Designing a nanobody against a DUF4156 domain protein

The starting design is a nanobody (VHH) that sits across a helix and neighbouring strands of a DUF4156 domain-containing protein from Rhodospirillaceae. The structures and outcomes described here all come from computational prediction of the interface, not from measurement.

Target sequence: MRQGTVMVMAAAVLLVGCGGPRIEWSNERGGIVTYAGSTEEQAMDVADDHCGKSGRKARVSNLNVADAKVTFDCVK

Starting nanobody: QVQLQESGGGLVQAGGSLRLSCAASERIDNLATMGWFRQGPGKEREFAAAISWLFGRTYYADSVKGRFTISRDNDKNTVYLQMNSLKPDDTAVYYCAATLLLSERYYRSPDEYDYWGQGTQVTVSS

In silico complex, binder last:
Amino acid sequence: MRQGTVMVMAAAVLLVGCGGPRIEWSNERGGIVTYAGSTEEQAMDVADDHCGKSGRKARVSNLNVADAKVTFDCVK
Amino acid sequence: QVQLQESGGGLVQAGGSLRLSCAASERIDNLATMGWFRQGPGKEREFAAAISWLFGRTYYADSVKGRFTISRDNDKNTVYLQMNSLKPDDTAVYYCAATLLLSERYYRSPDEYDYWGQGTQVTVSS
């Protein structure tokens, strides 16, 4: 009788657990960026750099401080 | 459309203090950066101070560092500029401004601010 169950769920969830900011998803019109700890300025710049690929700038459309997420639009 | 309203300007003697207020028509934690610009007689509008939305990071022009303090009260949708040790060269119309641009790299440039108040006159007599 054997219960083999050691499942490290973290391995199934692609944890890219650096402390750095990252875009969760995006397209040419906007996206969502997450940040951690003191990386909020970098996250803002990462989003702006993304919009810059299409000659645009990132504008805030929603701030979720509790989840450390910023939704942004790319605007001219 | 965000509307900004400045108050607190006036005439003050050199060495005195004045506190400017800027009330916003919507929550300022939805505004990425708010700032103060000033325009003296015959001069271009220049940056004075800015405060960011997330952790209230502050920025100052070299000409005002140590004398001016920018702060915010999110519950009142208001940004303040405390001006101490005022000099005649501080005489200007002071404008409150806000930008929705997410990056703080634009805080010095008036062209990157989307919303502007009407201005309040500050006059510092010698």

Residues are numbered sequentially along each chain, not by an antibody scheme. The binder's CDR3 loop makes most of the contacts: Leu100 and Leu102 form backbone hydrogen bonds with target strand residues Val60 and Ala58, while Ser103, Arg105 and Tyr106 face the acidic helix. From CDR2, Leu54, Phe55 and Arg57 meet the target around Tyr35, Glu40, Glu41 and Met44. Each variant mutates the binder and is compared with the parent sequence, the best design so far.

1. Problem: Binder Tyr106 hydrogen-bonds to target Asp48 and rests against it and Lys57. What does p.Tyr106Lys do? Solution: Predicted affinity falls, and the variant has no reliable placement. Lysine could pair with Asp48, but it lacks the ring and hydroxyl that probably suit this spot between opposite charges.

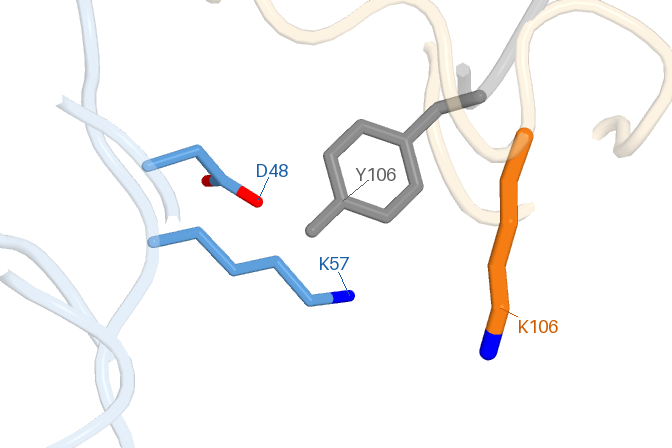
The p.Tyr106Lys variant laid onto the parent's pose near Asp48 and Lys57, with the old side chain gray, the new one orange and target residues blue. The close-ups each come from a single predicted structure, whose polar contacts are dashed; the text goes by what most predictions agree on, which may be fewer bonds.

2. Problem: Binder Leu100 lies against target Arg59 and Val60, while Asp111 has no consistent contact. How does p.Leu100Gln + p.Asp111Glu fare? Solution: It comes out ahead in the prediction and becomes the parent sequence. Gln100 keeps the Arg59 contact and the backbone bond to Val60, Glu111 stays unengaged, and binder Glu112 now also packs against target Lys57. A polar side chain may suit the Arg59 surface, but neither mutation can be credited alone.

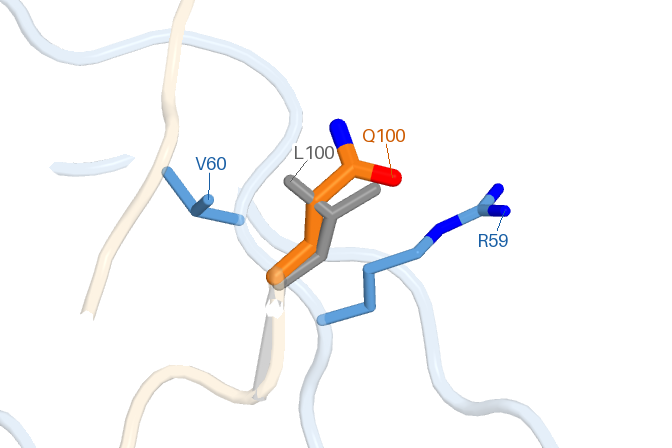
The p.Leu100Gln mutation beside target Arg59 and Val60.

3. Problem: Binder Arg57 forms a salt bridge with target Glu41. What follows from p.Arg57His? Solution: Predicted affinity is essentially unchanged, and the parent stays. Histidine only grazes target Glu40 and Glu41, which suggests the bridge contributes little.

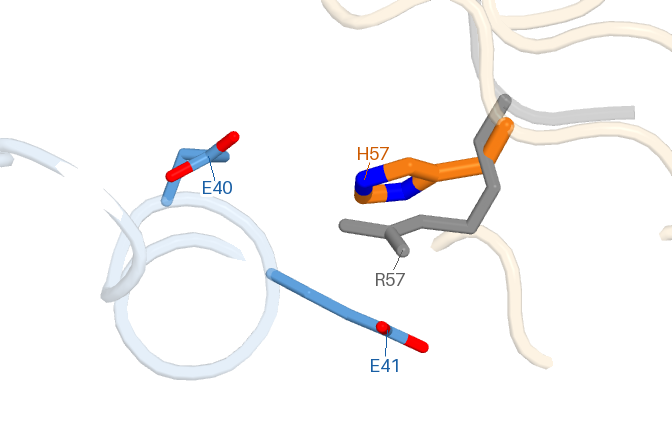
The p.Arg57His mutation near target Glu40 and Glu41.

4. Problem: Binder Phe55 now nestles against target Tyr35, Glu40 and Met44, and Arg57 pairs with Glu41. What about p.Phe55Asn + p.Arg57Asn? Solution: The result is a large predicted loss, with no dependable pose. Since histidine is tolerated at 57, removing the phenyl ring is the likelier cause, though this pair cannot establish that.

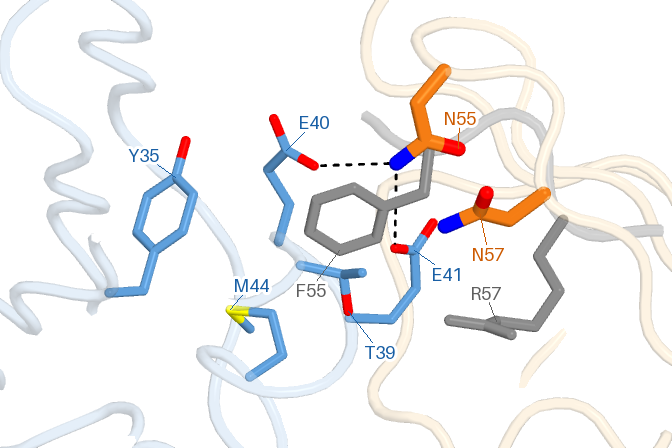
The p.Phe55Asn + p.Arg57Asn mutations near target Tyr35, Glu40, Glu41 and Met44.

5. Problem: Binder Arg105 forms salt bridges with target Asp45, Asp48 and Asp49, while Phe55 covers Tyr35, Glu40 and Met44. Where does p.Phe55Lys + p.Arg105Tyr land? Solution: It comes out far behind in the prediction, and its position is uncertain. Charge replaces a nonpolar ring at one site and disappears from an acidic patch at the other, so either mutation could be responsible.

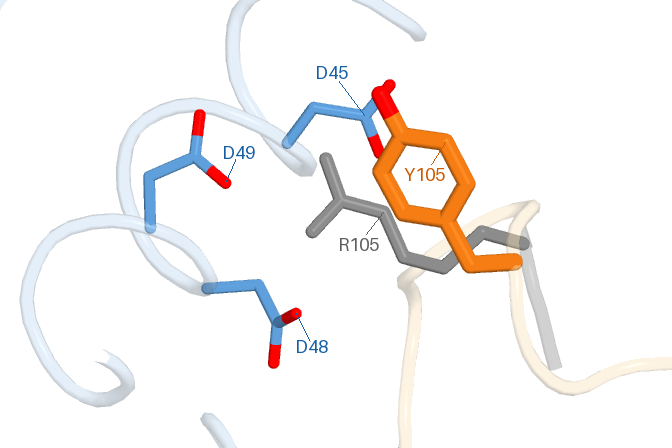
The p.Arg105Tyr mutation near target Asp45, Asp48 and Asp49, with the variant laid onto the parent's pose.

6. Problem: What happens when p.Phe55His alone changes the ring lying against target Tyr35, Glu40 and Met44? Solution: Predicted affinity falls, and no trustworthy pose emerges. The smaller, more polar ring probably fits the tyrosine and methionine surface less well.

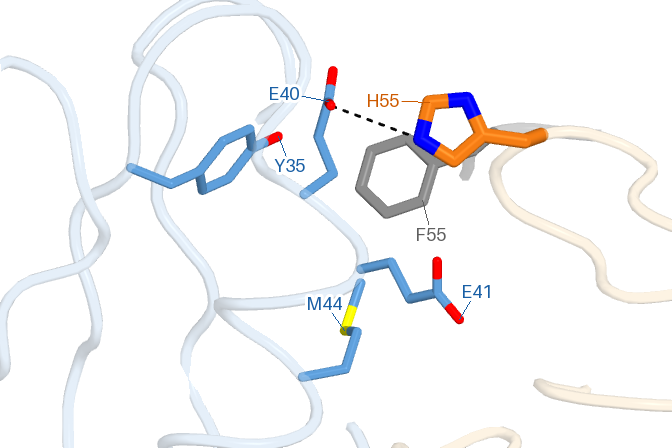
The p.Phe55His mutation near target Tyr35, Glu40, Glu41 and Met44.

7. Problem: Binder Ser103 hydrogen-bonds to target Asp45 and touches Asp48. How does p.Ser103Leu compare? Solution: This is a predicted loss, without a settled binding position. Leucine has no hydroxyl to offer, and its greasy bulk likely crowds the aspartates.

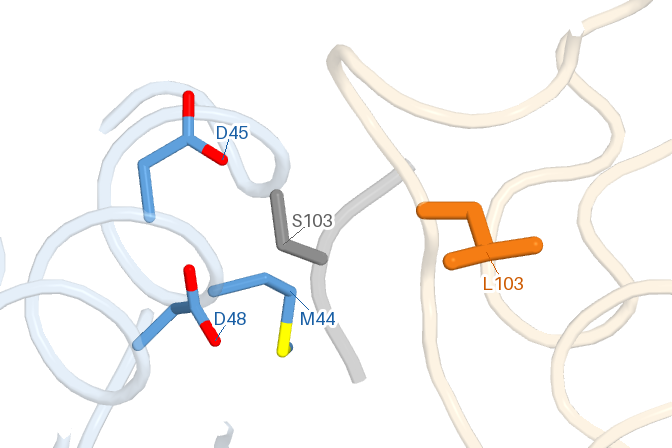
The p.Ser103Leu variant laid onto the parent's pose near target Met44, Asp45 and Asp48.

8. Problem: Binder Tyr106 spans target Asp48 and Lys57. What is the effect of p.Tyr106His? Solution: Predicted affinity falls sharply, and the placement is unreliable. Histidine is aromatic and can hydrogen-bond, but may be too short to serve both target residues.

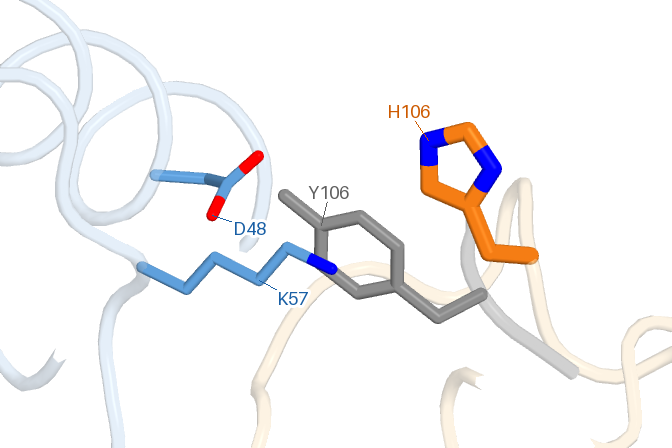
The p.Tyr106His mutation near target Asp48 and Lys57.

9. Problem: Binder Thr33, in CDR1, has no lasting contact with the target. What does p.Thr33Ala bring? Solution: It brings a large predicted gain and is carried forward. Ala33 makes no steady contact either, but binder Tyr59 gains a hydrogen bond to target Glu41, and binder Leu101 and Leu102 now meet target Arg59. The smaller side chain may act indirectly, letting neighbouring loops settle.

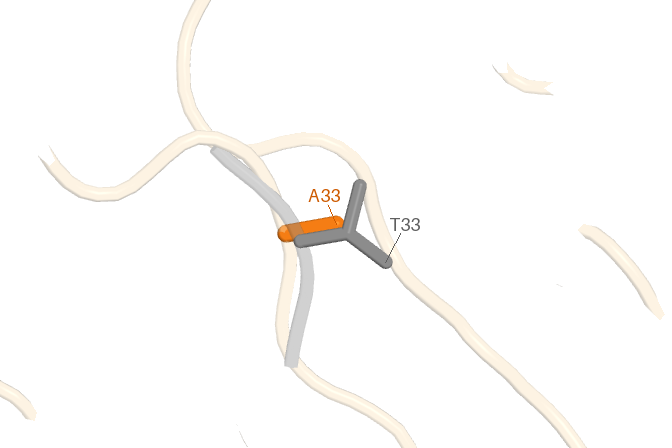
The p.Thr33Ala mutation, with no target residue close enough to draw.

10. Problem: Binder Arg105 reaches target Asp45, Asp48 and Asp49. How does p.Arg105Thr do? Solution: The variant falls far behind in the prediction. Threonine loses the salt bridges, and CDR2 contacts shift: binder Ser52 bonds to target Glu40, among other additions, but Phe55 leaves target Met44 and Tyr59 releases target Glu41. Arginine apparently helps hold the whole interface in place.

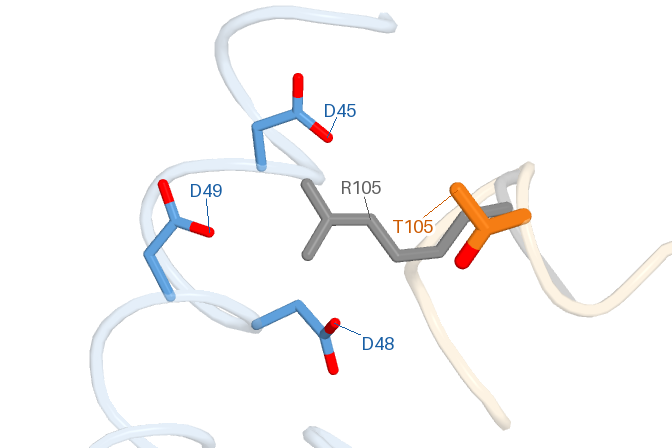
The p.Arg105Thr mutation near target Asp45, Asp48 and Asp49.

11. Problem: Binder Ser52, in CDR2, has no regular target contact in the parent. What comes of p.Ser52Gly? Solution: Predicted affinity drops. Glycine just brushes target Glu40, while binder Phe55 and Leu102 lose their contacts with target Met44 and Phe72, respectively. Extra backbone flexibility may unsettle the loop.

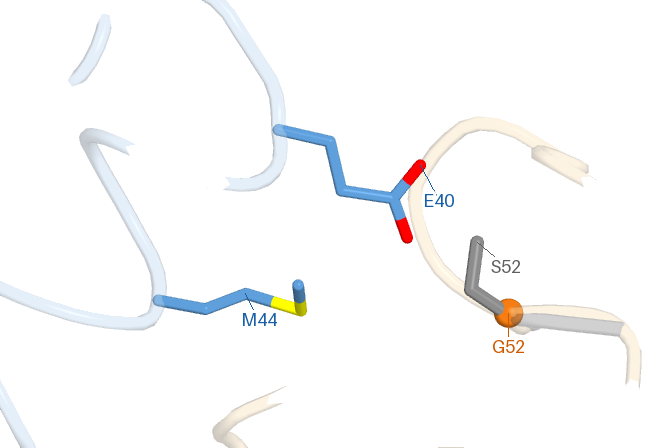
The p.Ser52Gly mutation near target Glu40 and Met44.

12. Problem: What does p.Arg105His do at the position that pairs with target Asp45, Asp48 and Asp49? Solution: The predicted loss is large. Histidine scarcely reaches Asp45, and the binder again loses the Phe55 and Tyr59 contacts with target Met44 and Glu41, despite new contacts from Ser52 and Tyr107. Like threonine, a short and mostly neutral histidine seems unable to replace arginine's reach and charge.

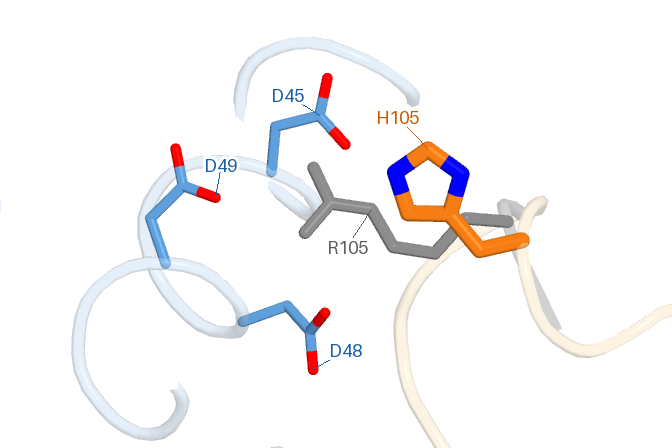
The p.Arg105His mutation near target Asp45, Asp48 and Asp49.

13. Problem: Binder Trp53 sits in CDR2 without steadily touching the target. How does p.Trp53Leu turn out? Solution: Predicted affinity rises, making this the new parent sequence. Leu53 also stays off the target, while binder Tyr59 adds packing to its bond with target Glu41. Less bulk may help the loop seat, though the contacts explain little.

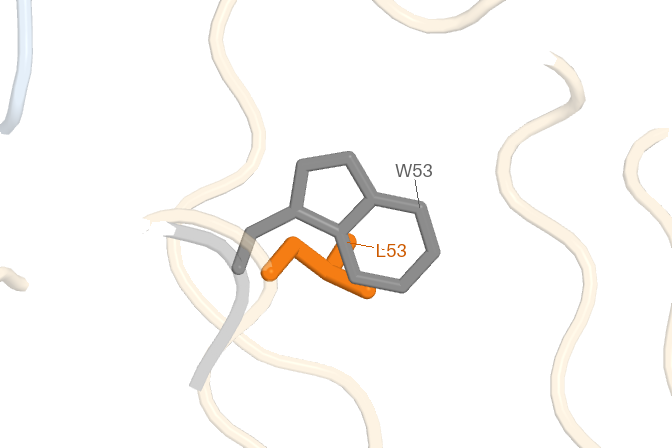
The p.Trp53Leu mutation, with no target residue near enough to show.

14. Problem: Binder Leu101 lies along target Lys57 and Arg59. What is the outcome of p.Leu101Thr? Solution: Predicted affinity falls steeply, leaving no convincing pose. Leucine probably covers the hydrocarbon stems of these charged residues, which the shorter, polar threonine would do poorly.

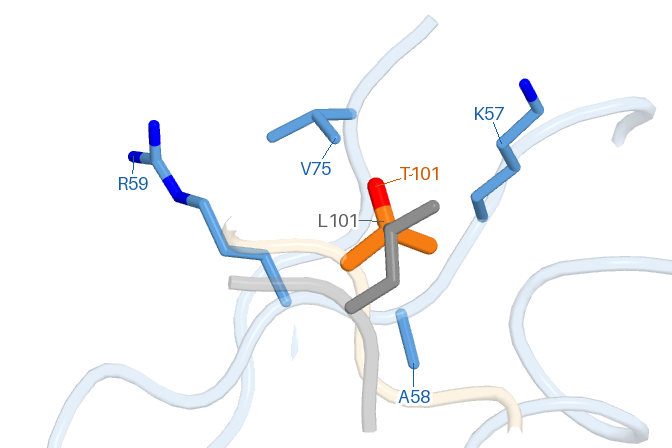
The p.Leu101Thr mutation near target Lys57, Ala58, Arg59 and Val75.

15. Problem: Binder Arg57 still pairs with target Glu41. What does p.Arg57Lys change? Solution: The variant finishes about level in the prediction, so the parent is kept. Lysine touches Glu41 without a salt bridge, and binder Tyr59 loses its hold on that glutamate. As with histidine, these Glu41 interactions appear dispensable.

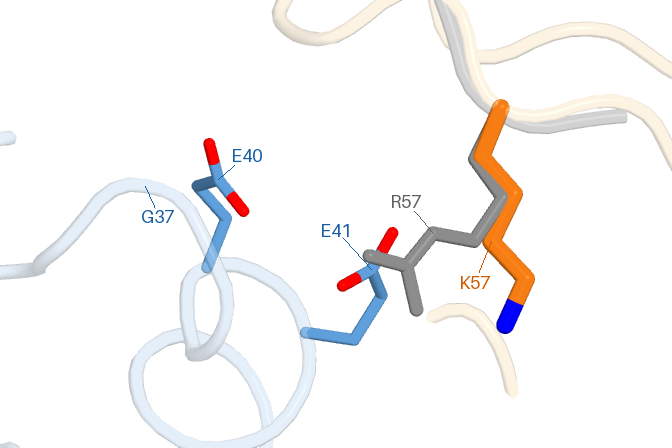
The p.Arg57Lys mutation near target Gly37, Glu40 and Glu41.

16. Problem: Binder Tyr59 bonds to target Glu41, and Arg105 to the aspartate cluster. How does p.Tyr59Asn + p.Arg105Thr perform? Solution: It is a large predicted loss, with an uncertain placement. Threonine at 105 is already costly alone, so the share belonging to Asn59 is unknown.

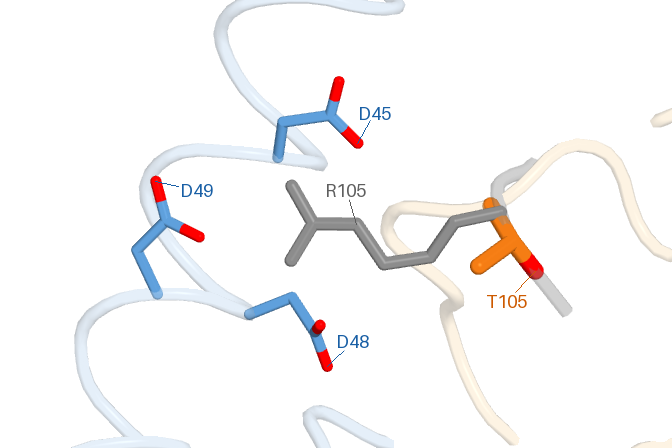
The p.Arg105Thr mutation near target Asp45, Asp48 and Asp49, with the variant laid onto the parent's pose.

17. Problem: Binder Tyr106 still bonds to target Asp48 and leans on Lys57. What results from p.Tyr106Ile? Solution: It comes out far behind in the prediction, with no reliable pose. Isoleucine offers nonpolar bulk but no side-chain hydrogen bond. Taken with lysine and histidine, this suggests the site needs tyrosine's combination of ring, length and hydroxyl.

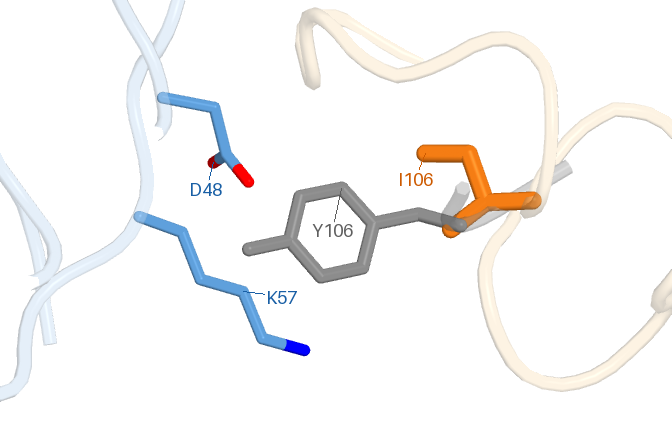
The p.Tyr106Ile mutation near target Asp48 and Lys57.

The best design is variant 13, carrying p.Thr33Ala + p.Trp53Leu + p.Leu100Gln + p.Asp111Glu. It has a confidently modelled interface and shows a large predicted gain over the start.

Final nanobody: QVQLQESGGGLVQAGGSLRLSCAASERIDNLAAMGWFRQGPGKEREFAAAISLLFGRTYYADSVKGRFTISRDNDKNTVYLQMNSLKPDDTAVYYCAATQLLSERYYRSPEEYDYWGQGTQVTVSS

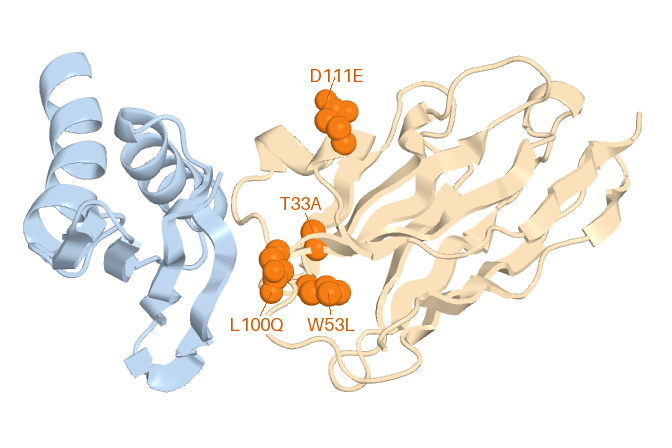
The whole final complex, with the target pale blue, the binder pale orange and the side chains that differ from the start as orange spheres.

Against this target, the predictions favor a CDR3 that engages both helix and strand. On the helix, that means long, positive Arg105 facing target Asp45, Asp48 and Asp49, small, polar Ser103 bonding to Asp45, and Tyr106 spanning Asp48 and Lys57. On the strand, it means nonpolar Leu101 over target Lys57 and Arg59. Binder Leu102, though never varied, adds a backbone bond to target Ala58 and broad packing that includes Met44, Val70 and Phe72, while position 100 keeps its backbone bond as either leucine or glutamine.

In CDR2, the predictions favor a nonpolar ring at 55 against target Tyr35 and Met44, whereas 57 accepts arginine, histidine or lysine. Just outside the contact surface, they favor the smaller Ala33 and Leu53. They argue against glycine at 52, a polar ring at 55, threonine at 101, leucine at 103, and giving up Arg105 or Tyr106.